User: The target is an F5/8 type C domain-containing protein from unclassified Bacteroidota.

Target sequence: MAVLISSCGNEKKDENKTDKDTTKTEKPKKEVKKDEAASMDKEFKADKNGQWAIAAEASSSYAGKATGKTASWSADQMIGAPDVDKYGDNGKAWASAEQDLGNEWVMLSYEKPVYATEVRIRMTYNPGAVARIELRDVNGKIIEVYNAKDTKKYNGKIAWFVTTFEKTKTLVKDVKITLDSKGVSGWNEIDAVQLVGTAE

Starting nanobody, numbered sequentially along the chain: QVQLVESGGGLVQAGGSLRLSCAASGSNFSDAVPGWYRQAPGKQRELVAAINYRGYINYADSVKGRFTLSRDNAKNTVYLQMNSLKPEDTAVYYCNVQYDGQYWGQGTQVTVSS

The predicted pose of the binder on its target:
Amino acid sequence: MAVLISSCGNEKKDENKTDKDTTKTEKPKKEVKKDEAASMDKEFKADKNGQWAIAAEASSSYAGKATGKTASWSADQMIGAPDVDKYGDNGKAWASAEQDLGNEWVMLSYEKPVYATEVRIRMTYNPGAVARIELRDVNGKIIEVYNAKDTKKYNGKIAWFVTTFEKTKTLVKDVKITLDSKGVSGWNEIDAVQLVGTAE
Amino acid sequence: QVQLVESGGGLVQAGGSLRLSCAASGSNFSDAVPGWYRQAPGKQRELVAAINYRGYINYADSVKGRFTLSRDNAKNTVYLQMNSLKPEDTAVYYCNVQYDGQYWGQGTQVTVSS
């Protein structure tokens, strides 16, 4: 497993960020800090092995039955490349019908089946709720690639959650993400999910 | 097809109150997500408040504690009670309803004088 981002949840091996709510994180650097999510946006949008979802569904949606990219907070807001430009509640991201209920999930589908190596989740509001990531191959087999509590501290910024894993032995085209929405207060919003892999 | 009729805008002194109403025609209002957006001159339209089909309300941070959104499904109407109004609240307010698409009212002007 490799972490491609510096601020997101694949801290299995390294330093966990167990001290939450400490408030004192960034006082020494008065100069402008580089926005890590913006740098990662550029990198991931240029990745030829990355696919953006072409279909999405969710356990619930703030939008109810409204669908499509024009329906604020619908599951379909996770289709395509990132389009939320600032941290915060934004109708261009998916939101569940109810905040903090627990056990919400989303399912993303992709055009090309791939031997997958990585999943990248763009968390645009109240990040840190990703609890499980499962892939589904073209034969319906489920492959669990992440199952842990995210203990990283997020500082009110858009963040990428990146999970890298051994290349799958079968072709995958679906990603299911389970959120611990009760463990992370507020609506946990996602605007894009990238599947990384190759056809061979 | 949904049509929206807004009312209740106007001129008010800072610290005052206004109540906006938006009556929707058509069916299935109880399953819809009605709300209000606003646009001040030279600014982008922004969410003020929305209420979803389960009754959960999402307020913009700038209006929390001052504005109250409610819905009356029997009258197909959403209301925005605006208290403690500030000059910064001056904008055209648009009713929005999401159901099988997005539907917008023509807008009602709210002007808060200092």
């Amino acid at each position: 497993m490799a972490v491609l981002i510096s601020s997101c949840g694949n801290e299995k091996k390294d330093e966990n960020k167990t001290d939450k709510d400490t408030t004192k994180t960034e006082k020494p650097k008065k100069e402008v800090k580089k926005d890590e999510a913006a740098s990662m946006d550029k990198e991931f949008k240029a990745d030829k092995n990355g696919q953006w979802a072409i279909a999405a569904e969710a356990s619930s949606s703030y939008a109810g039955k409204a669908t499509g990219k024009t329906a604020s907070w619908s599951a379909d807001q996770m289709i395509g490349a990132p389009d939320v430009d600032k941290y915060g509640d934004n109708g261009k991201a998916w939101a569940s019908a109810e905040q903090d209920l627990g056990n919400e999930w989303v399912m993303l589908s992709y055009e090309k089946p791939v031997y997958a190596t990585e999943v990248r989740i763009r968390m645009t509001y109240n990040p840190g709720a990703v609890a499980r990531i499962e892939l589904r191959d073209v034969n319906g087999k489920i492959i669990e690639v992440y199952n842990a509590k995210d203990t990283k501290k997020y500082n009110g910024k858009i963040a990428w959650f990146v999970t890298t894993f051994e290349k799958t032995k079968t072709l995958v085209k679906d990603v299911k993400i389970t959120l611990d929405s009760k463990g992370v207060s507020g609506w946990n919003e996602i605007d894009a999910v990238q599947l990384v892999g190759t056809a061979e | 097809q949904v049509q929206l009729v807004e009312s209740g805008g106007g001129l008010v002194q800072a610290g005052g109150s206004l109540r906006l109403s938006c009556a929707a025609s058509g069916s299935n209002f109880s399953d819809a997500v009605p709300g209000w957006y606003r646009q001040a001159p030279g600014k982008q339209r922004e969410l003020v408040a929305a209420i979803n089909y389960r009754g959960y309300i999402n307020y913009a941070d700038s209006v929390k504690g001052r504005f109250t959104l409610s819905r009356d499904n029997a009258k197909n109407t959403v209301y925005l009670q605006m208290n403690s109004l500030k000059p910064e609240d001056t904008a055209v307010y648009y009713c929005n309803v999401q159901y099988d698409g997005q539907y917008w009212g023509q807008g009602t002007q709210v002007t808060v004088s200092s």

Expert: All structures and binding effects here are computed predictions, and none of these binders has been made or tested.

User: What happens with R to Y at position 54, in the nanobody's CDR2?

Expert: The variant is predicted to bind much more weakly. R54 rests against the target's A97, whereas with tyrosine the calculation finds no reliable binding pose. A rigid ring may fit poorly here, and the lost positive charge may matter beside the target's acidic E98. The starting design remains the parent sequence, the best so far and the basis for the next mutation.

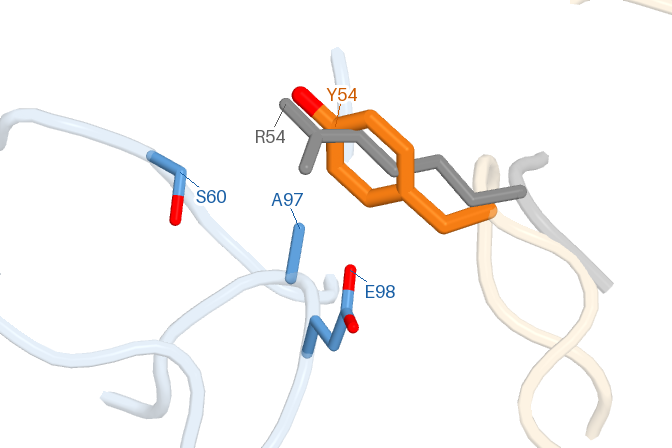
R to Y at position 54, overlaid on the parent's pose near target S60, A97 and E98, with the old side chain gray, the new one orange and target residues blue. In every panel, a dashed line is a polar contact in that particular model; the text counts only contacts that most of the models share.

User: What about Q to T at position 102, in CDR3?

Expert: Predicted binding is essentially unchanged. Like glutamine, threonine touches the target's T70 and hydrogen bonds to its backbone, so a shorter polar side chain seems to do the same job. The binder's R54 also picks up contact with the target's E98, but the parent sequence keeps Q102.

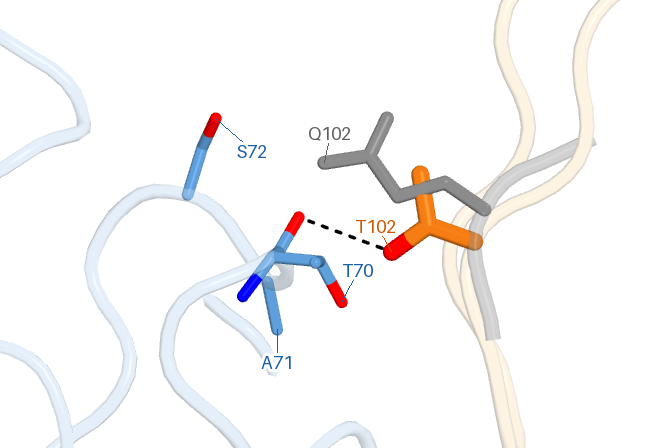
Q to T at position 102, with target T70, A71 and S72.

User: And N to D at position 58, in CDR2?

Expert: The calculation strongly disfavors it. N58 hydrogen bonds to the target's D89 and, through its backbone, to the target's Y62. The aspartate variant has no dependable pose, probably because a hydrogen bond donor gives way to a negative charge that D89 repels. N58 stays.

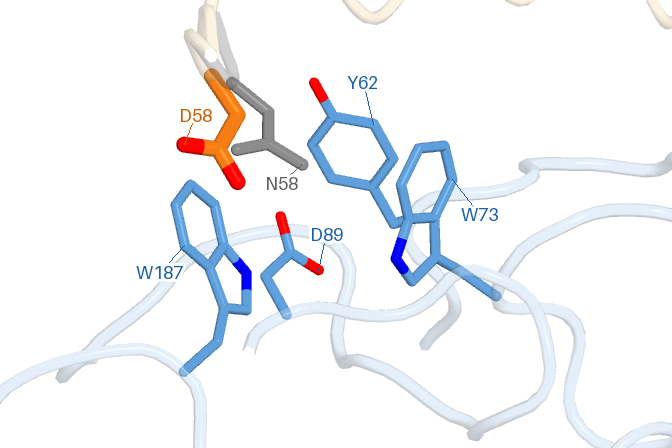
N to D at position 58, overlaid on the parent's pose near target Y62, W73, D89 and W187.

User: How does A to S at position 50, in CDR2, fare?

Expert: This variant is predicted to bind more tightly. A50 lies against the target's W73 and makes a backbone hydrogen bond to the target's Y62. Serine keeps both and adds a second hydrogen bond to Y62, suggesting that there is room for a small hydroxyl beside these rings. S50 enters the parent sequence.

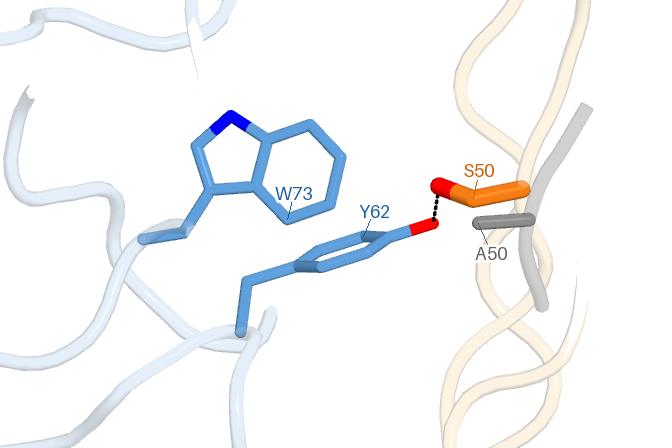
A to S at position 50, with target Y62 and W73.

User: What does Q to T at position 98, in the binder's CDR3, do?

Expert: Much weaker binding is predicted. Q98 lies along the target's A66, A71 and S72 and hydrogen bonds to the backbone of S72. With threonine, no convincing complex emerges. The short, branched side chain probably cannot reach across this loop as glutamine does, so Q98 is retained.

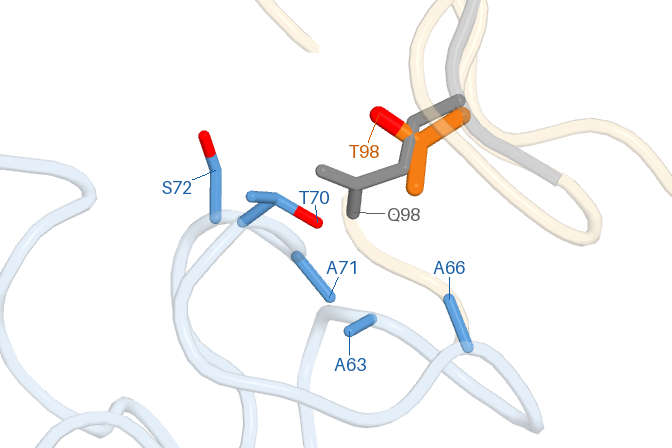
Q to T at position 98, overlaid on the parent's pose near target A63, A66, T70, A71 and S72.

User: What about N to K at position 58?

Expert: Lysine is favored by the calculation. In the parent sequence, N58 touches the target's Y62 and W187 and hydrogen bonds to Y62 and D89. K58 instead packs against Y62, W73, D89 and W187 and forms salt bridges with D89 and E189. Its long chain seems suited to passing the aromatic rings and delivering a positive charge to the two acids.

Elsewhere, the binder's Y99 gains contact with the target's K65, while S50 loses its extra hydrogen bond to Y62 and Q102 loses one to the target's S72. K58 is carried forward alongside S50.

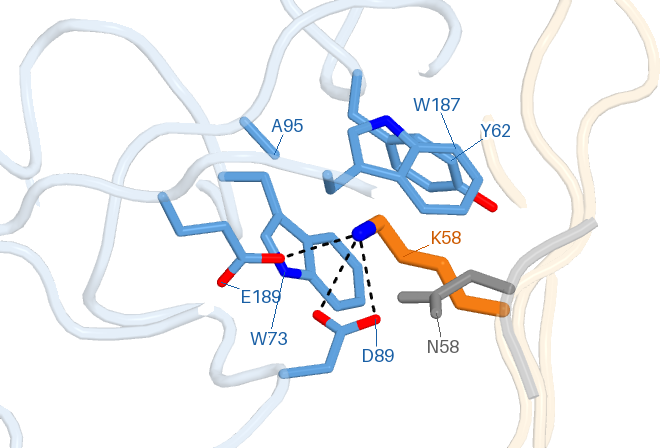
N to K at position 58, with target Y62, W73, D89, A95, W187 and E189.

User: And N to G at position 52, in CDR2?

Expert: Predicted binding weakens sharply. N52 sits against the target's Y62 and hydrogen bonds to the backbone of its A97, while glycine offers only a backbone hydrogen bond to Y62. The binder's Y53 gains a backbone bond to Y62 but loses its bond to the target's S61. The binder's V33 also loses contact with Y62, and Y56 its bond to the target's E98. The asparagine side chain appears to help organize its neighbors, and it stays.

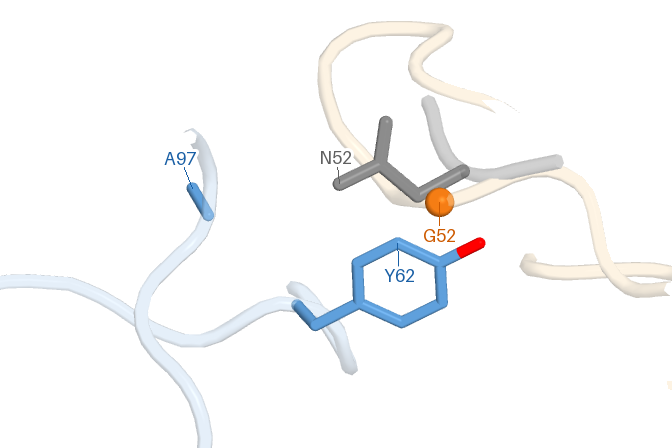
N to G at position 52, with target Y62 and A97.

User: What if the mutation is N to W at position 52?

Expert: Tryptophan is heavily disfavored by the calculation, which cannot place the variant reliably on the target. The space that N52 occupies between the target's Y62 and A97 is probably too tight for it. Together with glycine, this points to a need for a compact side chain that can hydrogen bond. The parent sequence is unchanged.

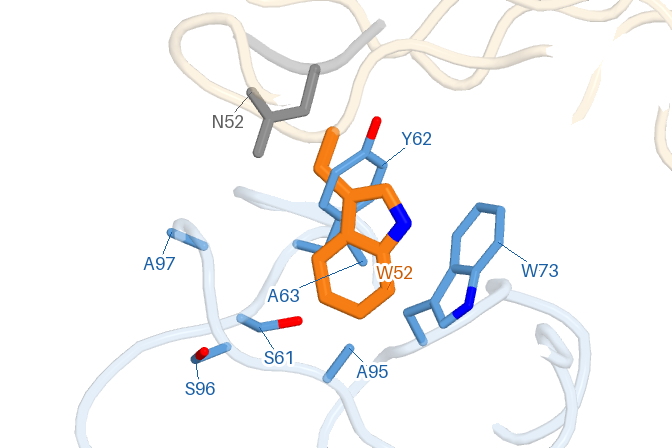
N to W at position 52, overlaid on the parent's pose near target S61, Y62, A63, W73, A95, S96 and A97.

User: How about Y to D at position 56, in CDR2?

Expert: The variant is expected to bind far more weakly. Y56 packs against the target's E98 and W187, hydrogen bonds to E98, and bonds to the target's Y62 through its backbone. Aspartate yields no trustworthy pose. It offers little packing surface and is probably repelled by E98, so it is not kept.

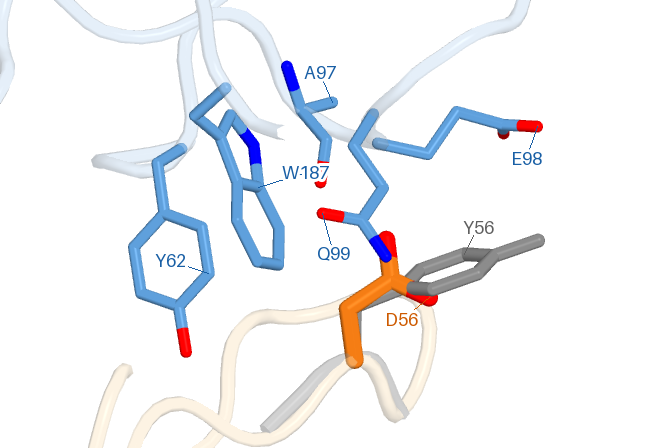
Y to D at position 56, overlaid on the parent's pose near target Y62, A97, E98, Q99 and W187.

User: What comes of K to F at position 58?

Expert: The calculation disfavors it by a wide margin. Phenylalanine still touches the target's W73 and D89, but lacks lysine's salt bridges and its contacts with Y62 and W187. The pose shifts: the binder's S50 and N52 gain hydrogen bonds to Y62, while S50 leaves W73, R54 leaves A97, and Y56 loses its bond to E98. A ring apparently cannot replace the charge, even among aromatic neighbors. K58 stays.

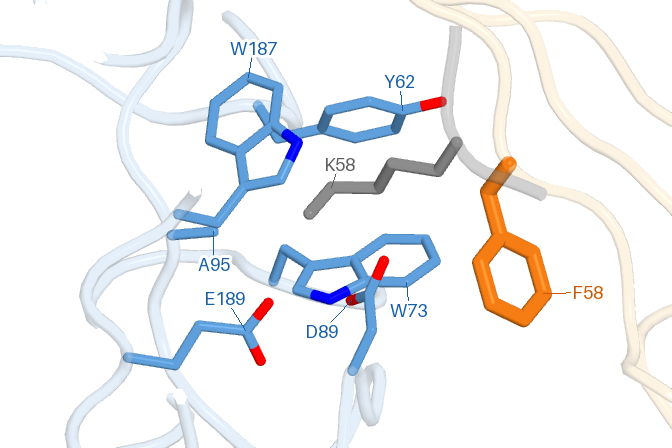
K to F at position 58, with target Y62, W73, D89, A95, W187 and E189.

User: And Y to F at position 56?

Expert: The calculation rates it about level with the parent sequence. Removing the hydroxyl removes the hydrogen bond to the target's E98, but the packing against E98 and W187 and the backbone bond to Y62 persist. The hydroxyl therefore seems to contribute little. The mutation is not carried forward.

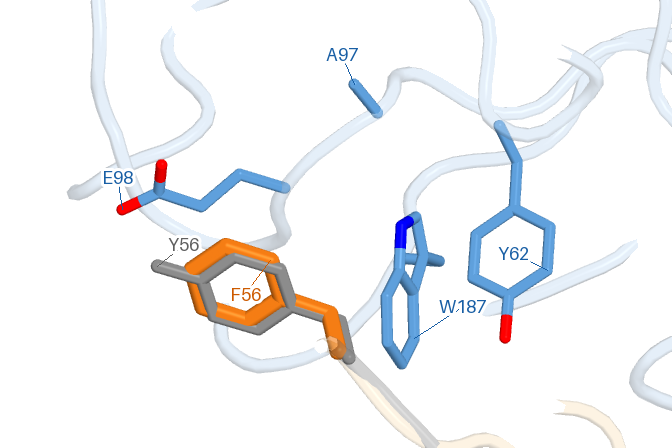
Y to F at position 56, with target Y62, A97, E98 and W187.

User: What about Y to K at position 56?

Expert: Tighter binding is predicted. Lysine keeps the backbone bond to the target's Y62 and the packing against E98 and W187, and gives up tyrosine's hydrogen bond to E98. It gains no salt bridge, so the contacts alone do not explain the improvement. General attraction to the acidic surface is plausible, since aspartate is disfavored here and the two neutral rings are equivalent. K56 joins S50 and K58 in the parent sequence.

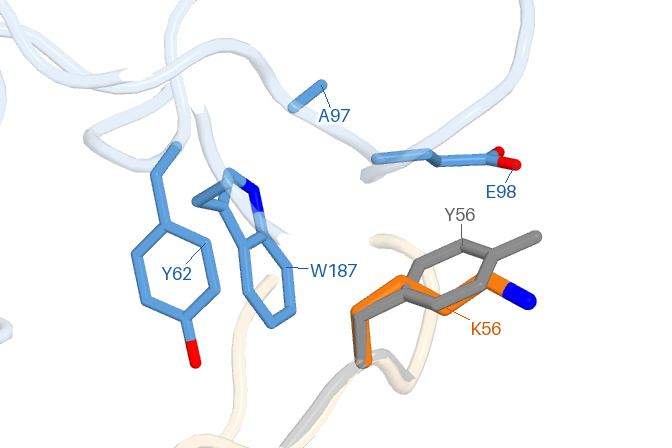
Y to K at position 56, with target Y62, A97, E98 and W187.

User: What does K to N at position 58 do in this background?

Expert: Restoring the original residue is predicted to weaken binding greatly. Asparagine makes only a hydrogen bond to the target's D89, in place of salt bridges to D89 and E189 and packing against Y62, W73 and W187. Lysine's reach and charge appear to matter even with K56 nearby, and K58 remains.

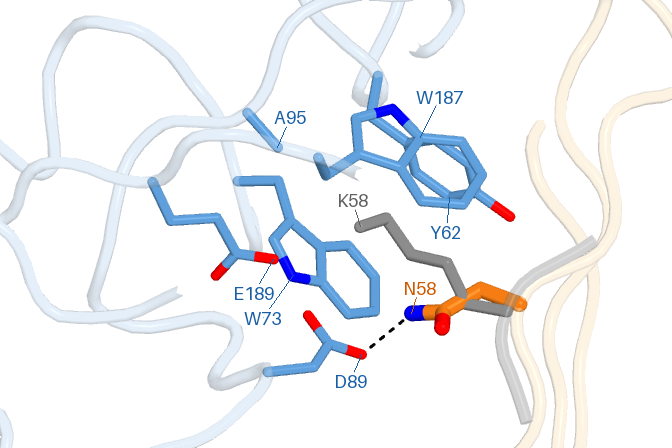
K to N at position 58, with target Y62, W73, D89, A95, W187 and E189.

User: And K to D at position 58?

Expert: Aspartate is strongly disfavored by the calculation, and again leaves the binder without a reliable pose. Where lysine pairs with the target's D89 and E189, it would bring a third negative charge, on a chain probably too short for the same aromatic packing. The parent sequence keeps K58.

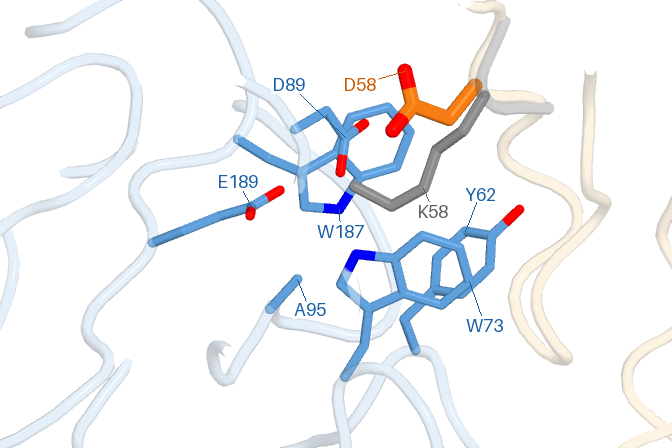
K to D at position 58, with target Y62, W73, D89, A95, W187 and E189.

User: How does Y to T at position 53, in CDR2, fare?

Expert: It is predicted to bind far more weakly. Y53 lies against the target's G64 and hydrogen bonds to the backbone of its S61, whereas threonine makes no lasting contact with the target. The binder's K58 gains a backbone bond to the target's Y62, which apparently does not compensate. The site probably needs tyrosine's reach and flat face, and Y53 stays.

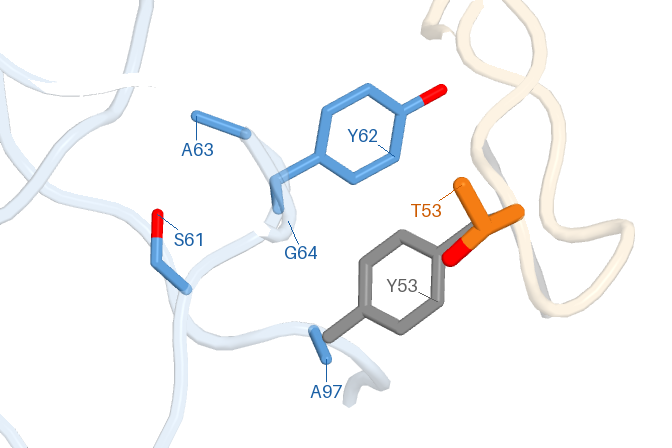
Y to T at position 53, with target S61, Y62, A63, G64 and A97.

User: Which design is best overall?

Expert: It combines A to S at position 50, Y to K at position 56 and N to K at position 58. It is predicted to bind much more tightly than the starting nanobody, with a confidently modelled interface.

Final sequence: QVQLVESGGGLVQAGGSLRLSCAASGSNFSDAVPGWYRQAPGKQRELVASINYRGKIKYADSVKGRFTLSRDNAKNTVYLQMNSLKPEDTAVYYCNVQYDGQYWGQGTQVTVSS

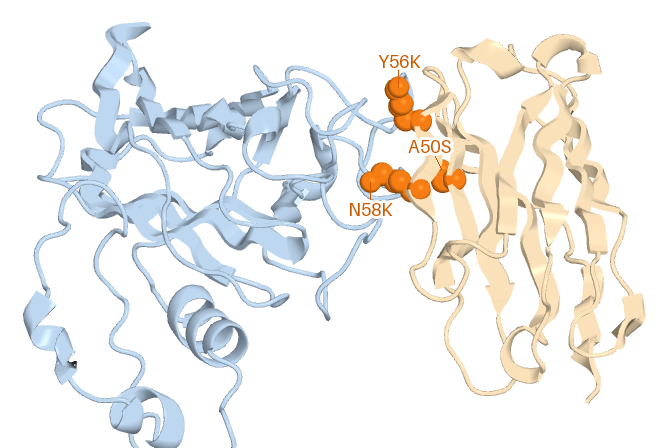
The whole final complex, with the target pale blue, the binder pale orange and side chains that differ from the start as orange spheres.

User: What does this target want from a binder?

Expert: The predictions favor a CDR2 that fits around the target's Y62 and presents positive charge to its acidic residues. On the binder, that means K58 reaching past the aromatic rings to D89 and E189, K56 lying against E98 and W187, and R54 forming a salt bridge with E98. They also favor a small serine at 50, a compact hydrogen-bonding asparagine at 52, and tyrosine at 53 against the target's S61 and G64.

In CDR3, they favor glutamine's reach at 98 toward the target's S72, while 102 accepts glutamine or threonine. The binder's D31, V33, Y37, L47 and Y99 also contact the target, but no variant probes them.

The predictions disfavor aspartate at 56 or 58, tyrosine at 54, phenylalanine or asparagine in place of K58, glycine or tryptophan at 52, and shortening 53 or 98 to threonine.